The target was the RNA polymerase sigma factor RpoE from Cellvibrionales.

Target sequence: MIDQTTSNVTDCQLLSRVKKGDKRAFELIVIKYQQKVQNSLTRFIKDQDELNDLTQEVFIKVYKAISAFRGDSQFYTWLHRIALNTAKNHLVAKSRRPPTSDIQVSDAENYKSFYQLHNIDTPENILFCEQLDQILKETVRQLPEDLRCVISLRENKDLSYEEIAKIMGCPTGTVRSRLFRAREILDEKIKTLLNDR

Starting binder sequence: SRELEHRMMQSILSFFRRVLQIFRRAAAKIPGEGARRLVAQIDDLIAQIDAALAMDYRGIRARFEGLNRNFAEAGDELRRLLKAQ

Co-folded model of the target and the binder:
Amino acid sequence: MIDQTTSNVTDCQLLSRVKKGDKRAFELIVIKYQQKVQNSLTRFIKDQDELNDLTQEVFIKVYKAISAFRGDSQFYTWLHRIALNTAKNHLVAKSRRPPTSDIQVSDAENYKSFYQLHNIDTPENILFCEQLDQILKETVRQLPEDLRCVISLRENKDLSYEEIAKIMGCPTGTVRSRLFRAREILDEKIKTLLNDR
Amino acid sequence: SRELEHRMMQSILSFFRRVLQIFRRAAAKIPGEGARRLVAQIDDLIAQIDAALAMDYRGIRARFEGLNRNFAEAGDELRRLLKAQ
Repeated sequence: MIDQTTSNVTDCQLLSRVKKGDKRAFELIVIKYQQKVQNSLTRFIKDQDELNDLTQEVFIKVYKAISAFRGDSQFYTWLHRIALNTAKNHLVAKSRRPPTSDIQVSDAENYKSFYQLHNIDTPENILFCEQLDQILKETVRQLPEDLRCVISLRENKDLSYEEIAKIMGCPTGTVRSRLFRAREILDEKIKTLLNDR
Repeated sequence: SRELEHRMMQSILSFFRRVLQIFRRAAAKIPGEGARRLVAQIDDLIAQIDAALAMDYRGIRARFEGLNRNFAEAGDELRRLLKAQ
């Protein structure tokens, strides 16, 4: 059983630091609570990748709202309410906006330019990212159209399963199965790349 | 500019996050304590990336090099575990 009194003292110290702009303290909060948040959401969301995406949205909201936390309740009680509200909004089929840029991270030139600009000397890491990018792009391009469309909408546009289902004209169960199959194919290609290295 | 650099770092970290999810699935299929440690390390790294992605330019920039190194190390460890099979 987790000691609530000990957790509150630690959280108070971290929260005081976060409110003063200490971003390391917020990182510790995410590390401390990410699994608990994800576990609490599993009764609403069954897909692991969807859970991961939703959990990320929760902590973005927490970071933006943490200055408004008054300490009238346990921090986790407050955090958990944000998590439940985020899940509720997600399930209502009105997905919040995609948080990611349209700039394709898989573009190896963007990696190379960024590393060079900041004098980050990781030539092996750059080549590894280029190989991953090439394999992912080629694998997605070679997927059957229905798998390609679903994974592109999910990964590039951050759409909910219900939104994808409406666009594709299929049940949400079909979206889930197509995503599973597309990810299986991607996983096998990445595994092959890692073994060949 | 800082805005462009901020978006580039967000994009790169989001890419790392997606690849780490793939690494986690592969590692979870490997038996042994080494693979279990790697899964835990990947989960911790995803948490660090999520924390960084919630931050402004200065927060991401301060963490980017460490996250980049940890990502490369996770890939290297997975390769070692796969070759040991």

All structures and binding effects described here were predicted by a model, and none was measured in an experiment.

## Variant 1: R79->W

The starting binder served as the first template, the best design so far against which a variant was compared. In its helix 3, R79 lay against target L194 and near the like charge of target R197. The swap R79->W gave a poorer predicted binder.

The variant could not be placed reliably on the target, so its contacts were unknown. Despite the charge, a flexible, polar side chain may have suited this spot better than a bulky ring.

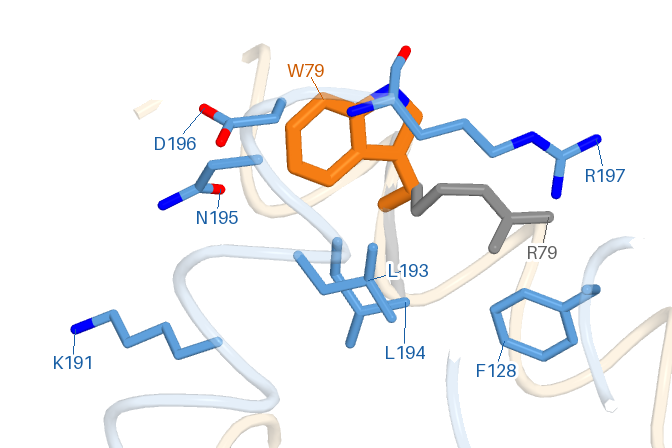
R79->W overlaid on the template's pose, with the old side chain in gray, the new one in orange and target residues, including L194 and R197, in blue. Only one of the repeated predictions is pictured each time, with dashes for its possible hydrogen bonds; the text goes by what most predictions agree on, which may be fewer bonds.

## Variant 2: A51->P and L82->K

A51->P changed a helix 2 residue with no steady target contact, while L82->K replaced a helix 3 leucine resting against target K191 and L194. Together they were expected to reduce affinity, and neither was kept.

No dependable complex emerged. Proline could have disrupted helix 2, and lysine could have been repelled by target K191, but the two effects could not be separated.

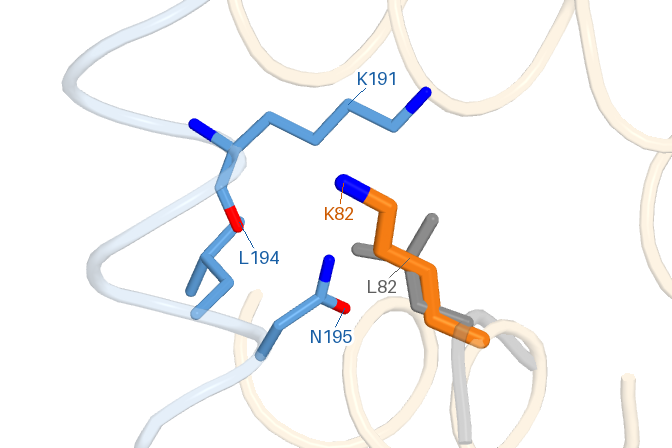
L82->K overlaid on the template's pose beside target K191, L194 and N195.

## Variant 3: L53->I and L82->K

Here L82->K, at the same contact with target K191 and L194, was paired with L53->I, at a helix 2 position lacking any lasting contact with the target. This was also a poorer predicted binder than the template.

Its placement was uncertain. Because leucine to isoleucine is a mild change, suspicion fell on the lysine shared with variant 2, although that swap was never tested alone.

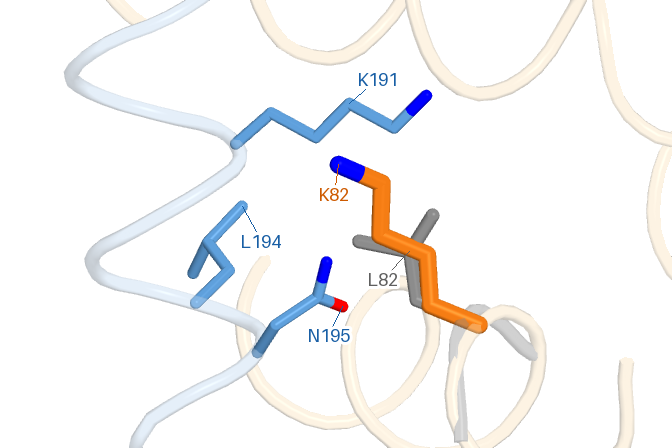
The L82->K swap, with target K191, L194 and N195 drawn.

## Variant 4: D56->W and Y57->H

Binder D56 sat in a loop without a regular target partner, and Y57 in helix 3 only grazed target H118. The pair D56->W and Y57->H was expected to reduce affinity, leaving the template unchanged.

The model found no convincing bound arrangement, and the sparse original contacts did not explain the loss.

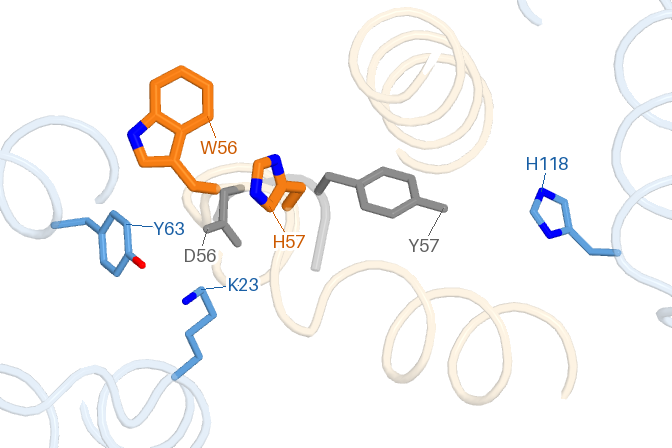
D56->W and Y57->H on the template's pose, with target K23, Y63 and H118.

## Variant 5: M9->W and R18->Y

Both swaps lay in helix 1. M9->W replaced a methionine touching target F114, and R18->Y replaced an arginine in marginal contact with target E155. The result was a far better predicted binder and became the template.

Binder W9 spread across target F114, H118 and I120, while Y18 met target L136 and E155 and hydrogen-bonded to the latter. Elsewhere, binder I12 reached target Y115, and binder N68 gained contact with target I120 and a hydrogen bond to D121. Binder R61 and F64 let go of target H118 and F114, respectively. The new rings probably covered nonpolar surface more fully, though neither could be credited alone.

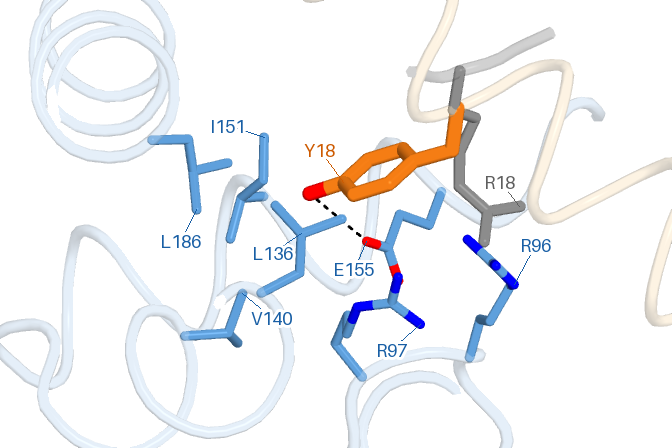
R18->Y among target residues including L136, I151, E155 and L186.

## Variant 6: Y18->K and R79->V

Y18->K removed the binder ring that touched target L136 and bonded to E155, and R79->V shortened the side chain beside target R197. A large reduction in affinity was expected, so the template stood.

New contacts could not be assigned with confidence. Lysine might have paired with target E155, but it offered no flat surface for L136. Losing binder R79 may also have contributed, as variant 1 suggested.

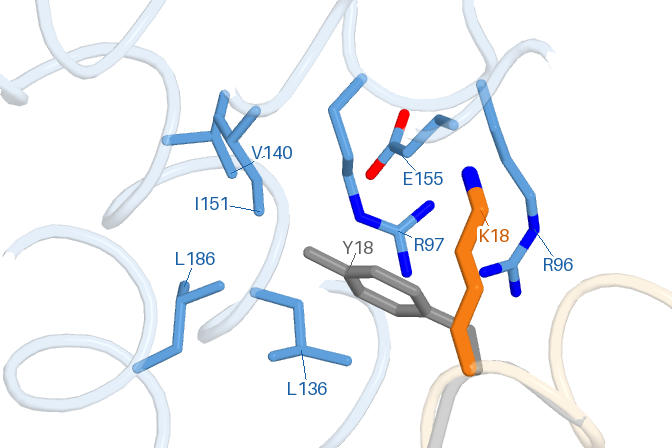
Y18->K on the template's pose, near target R96, R97, L136 and E155.

## Variant 7: S11->V

S11->V altered a helix 1 serine that only brushed target Y111. This single swap made a far poorer predicted binder and was dropped.

The complex could no longer be modelled reliably, and so faint a contact did not account for so large an effect. Valine lacks a hydroxyl and branches close to the backbone, so it may have fitted badly beside the target tyrosine.

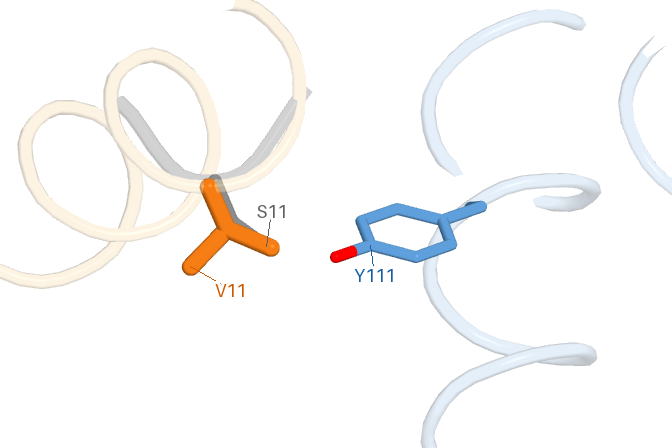
S11->V overlaid on the template next to target Y111.

## Variant 8: F64->I and K83->I

In helix 3, binder F64 leaned on target I120, and K83 hydrogen-bonded to the backbone of target R197. Combining F64->I with K83->I was expected to reduce affinity sharply, and the variant was set aside.

It had no well-defined position on the target. An isoleucine side chain cannot make the lysine's hydrogen bond and has less reach than phenylalanine, so either swap could have been responsible.

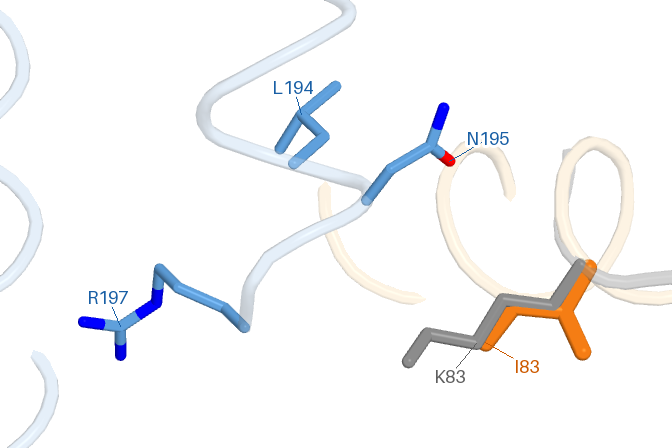
K83->I on the template's pose, alongside target L194, N195 and R197.

## Variant 9: F23->H

Binder F23, in helix 1, nestled against target I190 and L194. With F23->H, the design was a much poorer predicted binder, and phenylalanine stayed.

No trustworthy structure showed where the histidine went. Its smaller, more polar ring was probably a bad match for these aliphatic side chains, which offered no hydrogen bonds to replace those it would make with water.

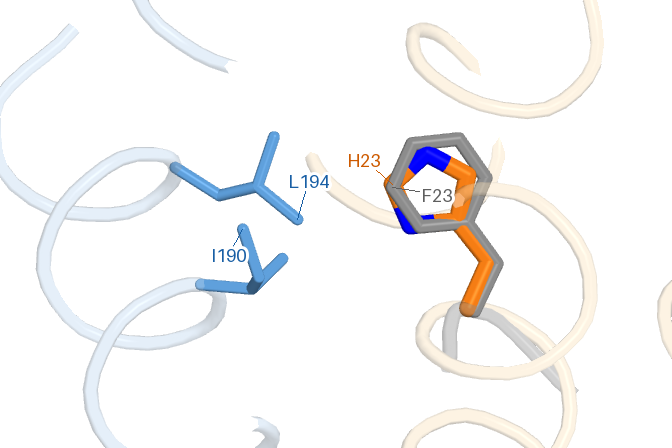
F23->H overlaid on the template, facing target I190 and L194.

## Variant 10: Y18->R and R25->K

Y18->R restored the starting residue opposite target L136 and E155. R25->K changed a helix 1 arginine that formed a salt bridge with target D187 and lay against the like-charged R183. Affinity was expected to fall steeply, and both swaps were discarded.

The binding geometry was unresolved. The loss fitted a role for the tyrosine ring, but lysine, with its shorter reach, may also have served target D187 less well than arginine.

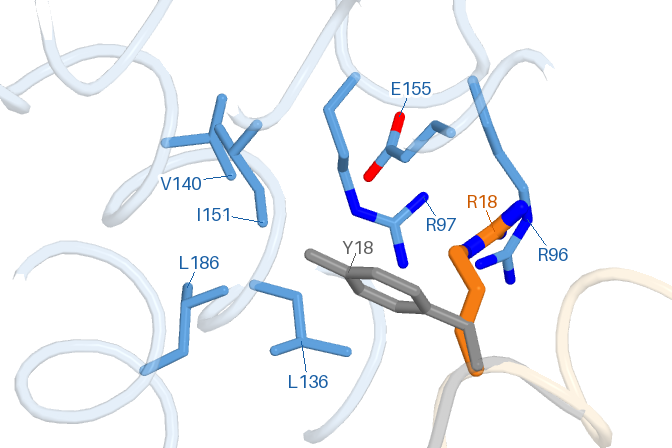
Y18->R on the template's pose, with target residues including R96, L136 and E155.

## Variant 11: S14->D and L82->P

S14->D placed a charge at a helix 1 position with no consistent target contact, and L82->P replaced the leucine lying on target K191 and L194. The variant was a far poorer predicted binder and went no further.

The model could not settle on a complex. Proline plausibly distorted the end of helix 3 while removing the leucine's nonpolar contact, though a cost from the aspartate could not be excluded.

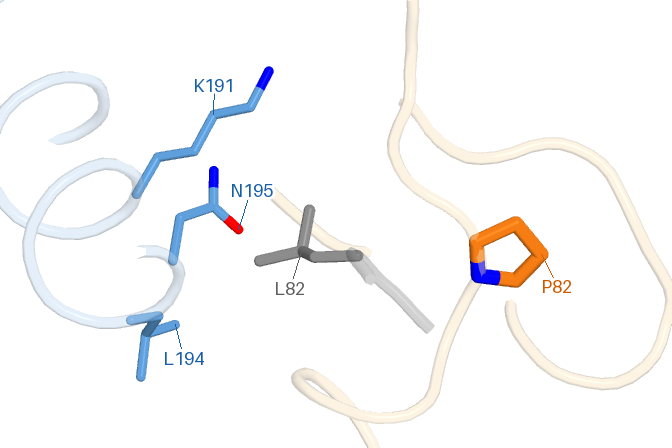
L82->P overlaid on the template near target K191, L194 and N195.

## Variant 12: F15->Q and Y18->H

On neighbouring turns of helix 1, binder F15 contacted target L132 and D133, and Y18 contacted target L136 and E155. The swaps F15->Q and Y18->H were expected to reduce affinity greatly, so the template was retained.

The variant's contacts remained uncertain. Both replacements were smaller and more polar, and they probably covered the target leucines less well.

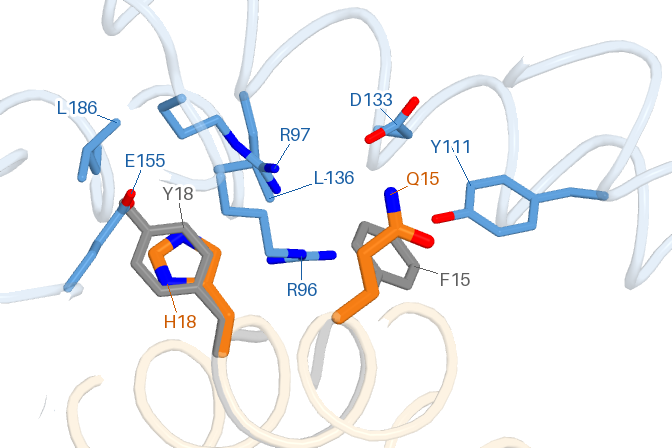
F15->Q and Y18->H on the template's pose, with target residues including Y111, D133, L136 and E155.

## Variant 13: A72->H

A72->H enlarged a helix 3 residue that had scarcely reached target N125. The swap was expected to enhance affinity, and this variant became the template, carrying W9 and Y18 with it.

Binder H72 rested against target N125 and hydrogen-bonded to D121. A further hydrogen bond appeared between binder E5 and target H118. Histidine seemed to span a gap that alanine left open, and here, unlike at binder position 23, it had polar partners.

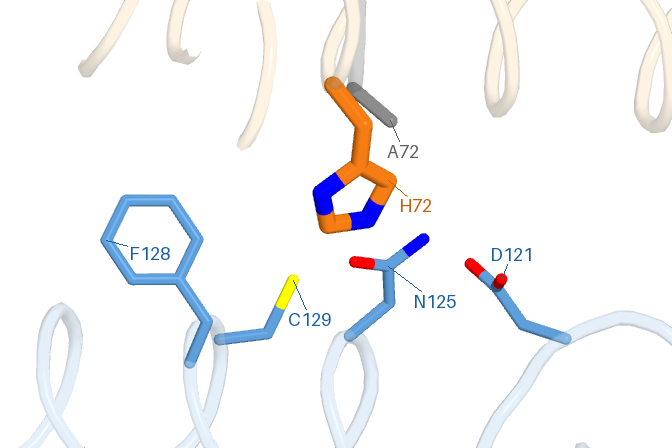
A72->H with target D121, N125, F128 and C129.

## Variant 14: N70->R

Binder N70 lay in helix 3 and had no persistent contact with the target. N70->R left predicted affinity essentially unchanged and was not carried forward.

The arginine found no steady partner either, which suggested that this position lay outside the binding face.

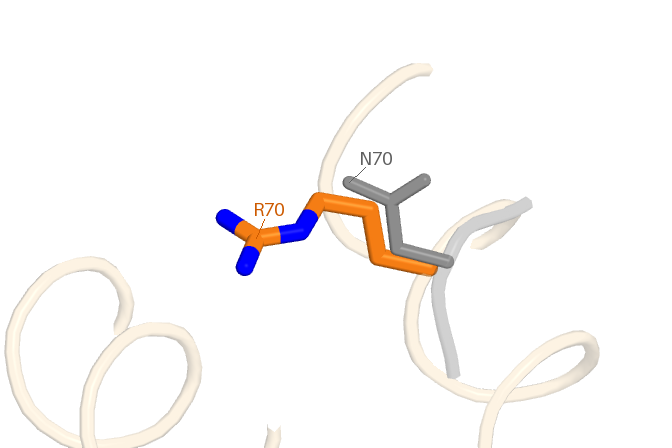
N70->R, with no target residue near enough to be drawn.

## Variant 15: N68->D

In helix 3, binder N68 hydrogen-bonded to target D121. The swap N68->D produced a far poorer predicted binder, and asparagine was retained.

The binder shifted on the target, and D68 made no stable contact. Binder E5 lost its hydrogen bond to target H118, while binder M8 and I12 parted from target F114 and Y115, respectively. Aspartate resembles asparagine in shape but trades a hydrogen-bond donor for a negative charge, so it was probably repelled by target D121.

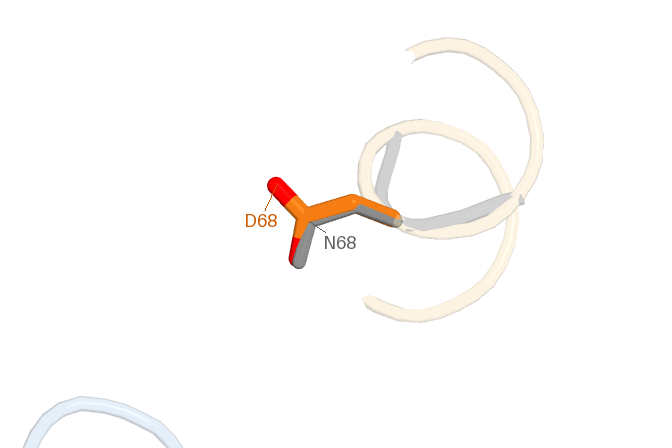
N68->D with the old binder laid onto the new pose and no target residue close enough to show.

## Variant 16: F16->L

F16->L trimmed a helix 1 side chain that made only glancing contact with target Y115 and C129. The variant was about as good a predicted binder as the template, which stayed in place.

Binder L16 still skimmed target C129. Binder Y18 gained contact with target P99, while binder F15 lost contact with C129. The ring at position 16 apparently added little that leucine could not supply.

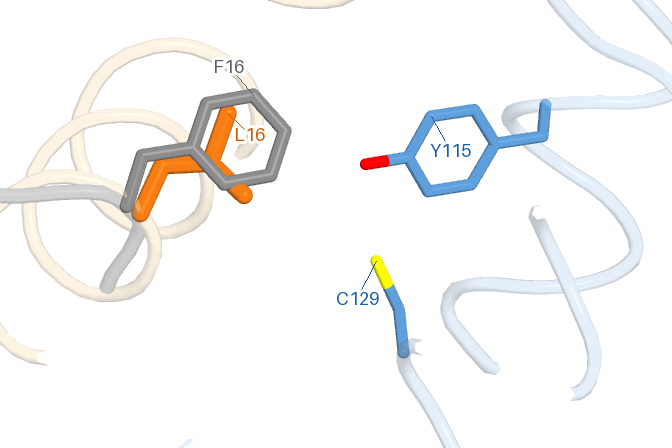
F16->L beside target Y115 and C129.

## Variant 17: V19->F and F64->R

V19->F enlarged the helix 1 residue sitting on target L132, and F64->R put a charge where the binder's ring had met target I120. The pair was expected to reduce affinity severely and was not adopted.

No reliable bound structure was obtained. Crowding at target L132 and a charge against the nonpolar I120 were both plausible causes.

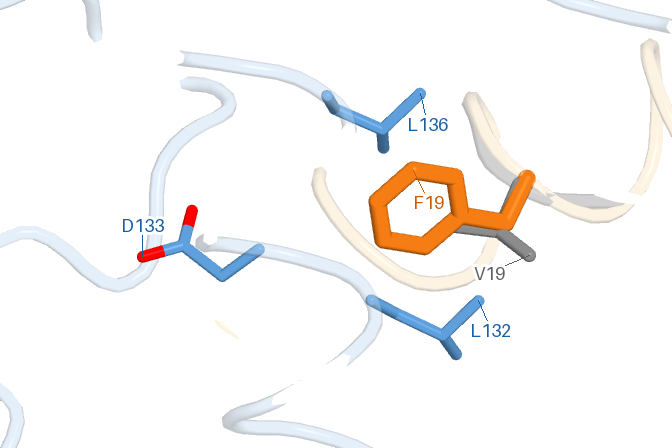
V19->F overlaid on the template near target L132, D133 and L136.

## The final design and the target's preferences

The best design was variant 13, which carried M9->W, R18->Y and A72->H. It was a far better predicted binder than the start, and its interface was modelled with confidence.

Final binder sequence: SRELEHRMWQSILSFFRYVLQIFRRAAAKIPGEGARRLVAQIDDLIAQIDAALAMDYRGIRARFEGLNRNFHEAGDELRRLLKAQ

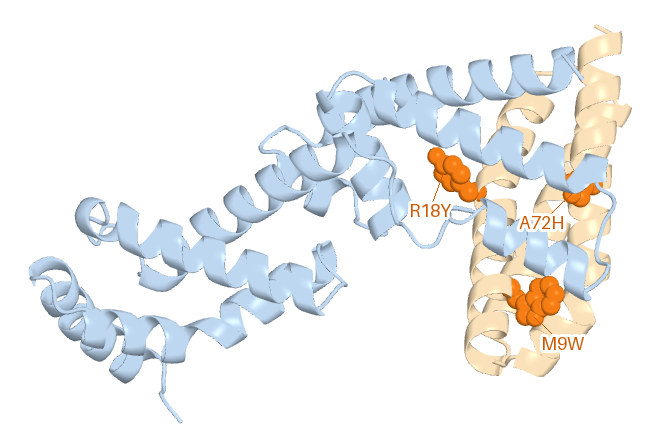
The whole final complex, with the target in pale blue, the binder in pale orange and the side chains changed by M9->W, R18->Y and A72->H as orange spheres.

The predictions favored a long, mostly nonpolar face on binder helices 1 and 3. At one end, binder M8, W9, I12 and F64 covered the target patch formed by Y111, F114, Y115 and I120. In the middle, binder F15, Y18, V19 and F71 covered target L132 and L136. At the other end, binder I22, F23, L78 and L82 gathered around target I190 and L194. Large aromatic residues at binder positions 9 and 18 were favored as a pair, and phenylalanine was strongly preferred to histidine at 23. In the final complex Y18 still touched target E155 but no longer showed the hydrogen bond, so its packing may have mattered more.

Around this face, the predictions favored well-matched polar groups. Target D121 was best served by side chains able to donate hydrogen bonds, binder N68 and H72. Serine was preferred to valine at binder position 11, where it hydrogen-bonded to target Y111 in the final complex. Binder R25 kept its salt bridge to target D187, and binder K83 its bond to the backbone of target R197, although neither was tested alone.

The predictions argued against a negative charge at binder position 68 and against tryptophan in place of R79. With less certainty, since these swaps came in pairs, they also disfavored lysine or proline at 82, the loss of the large rings at 15, 18 and 64, and extra bulk at 19. Leucine at 16 and arginine at 70 were tolerated but brought no predicted gain in affinity.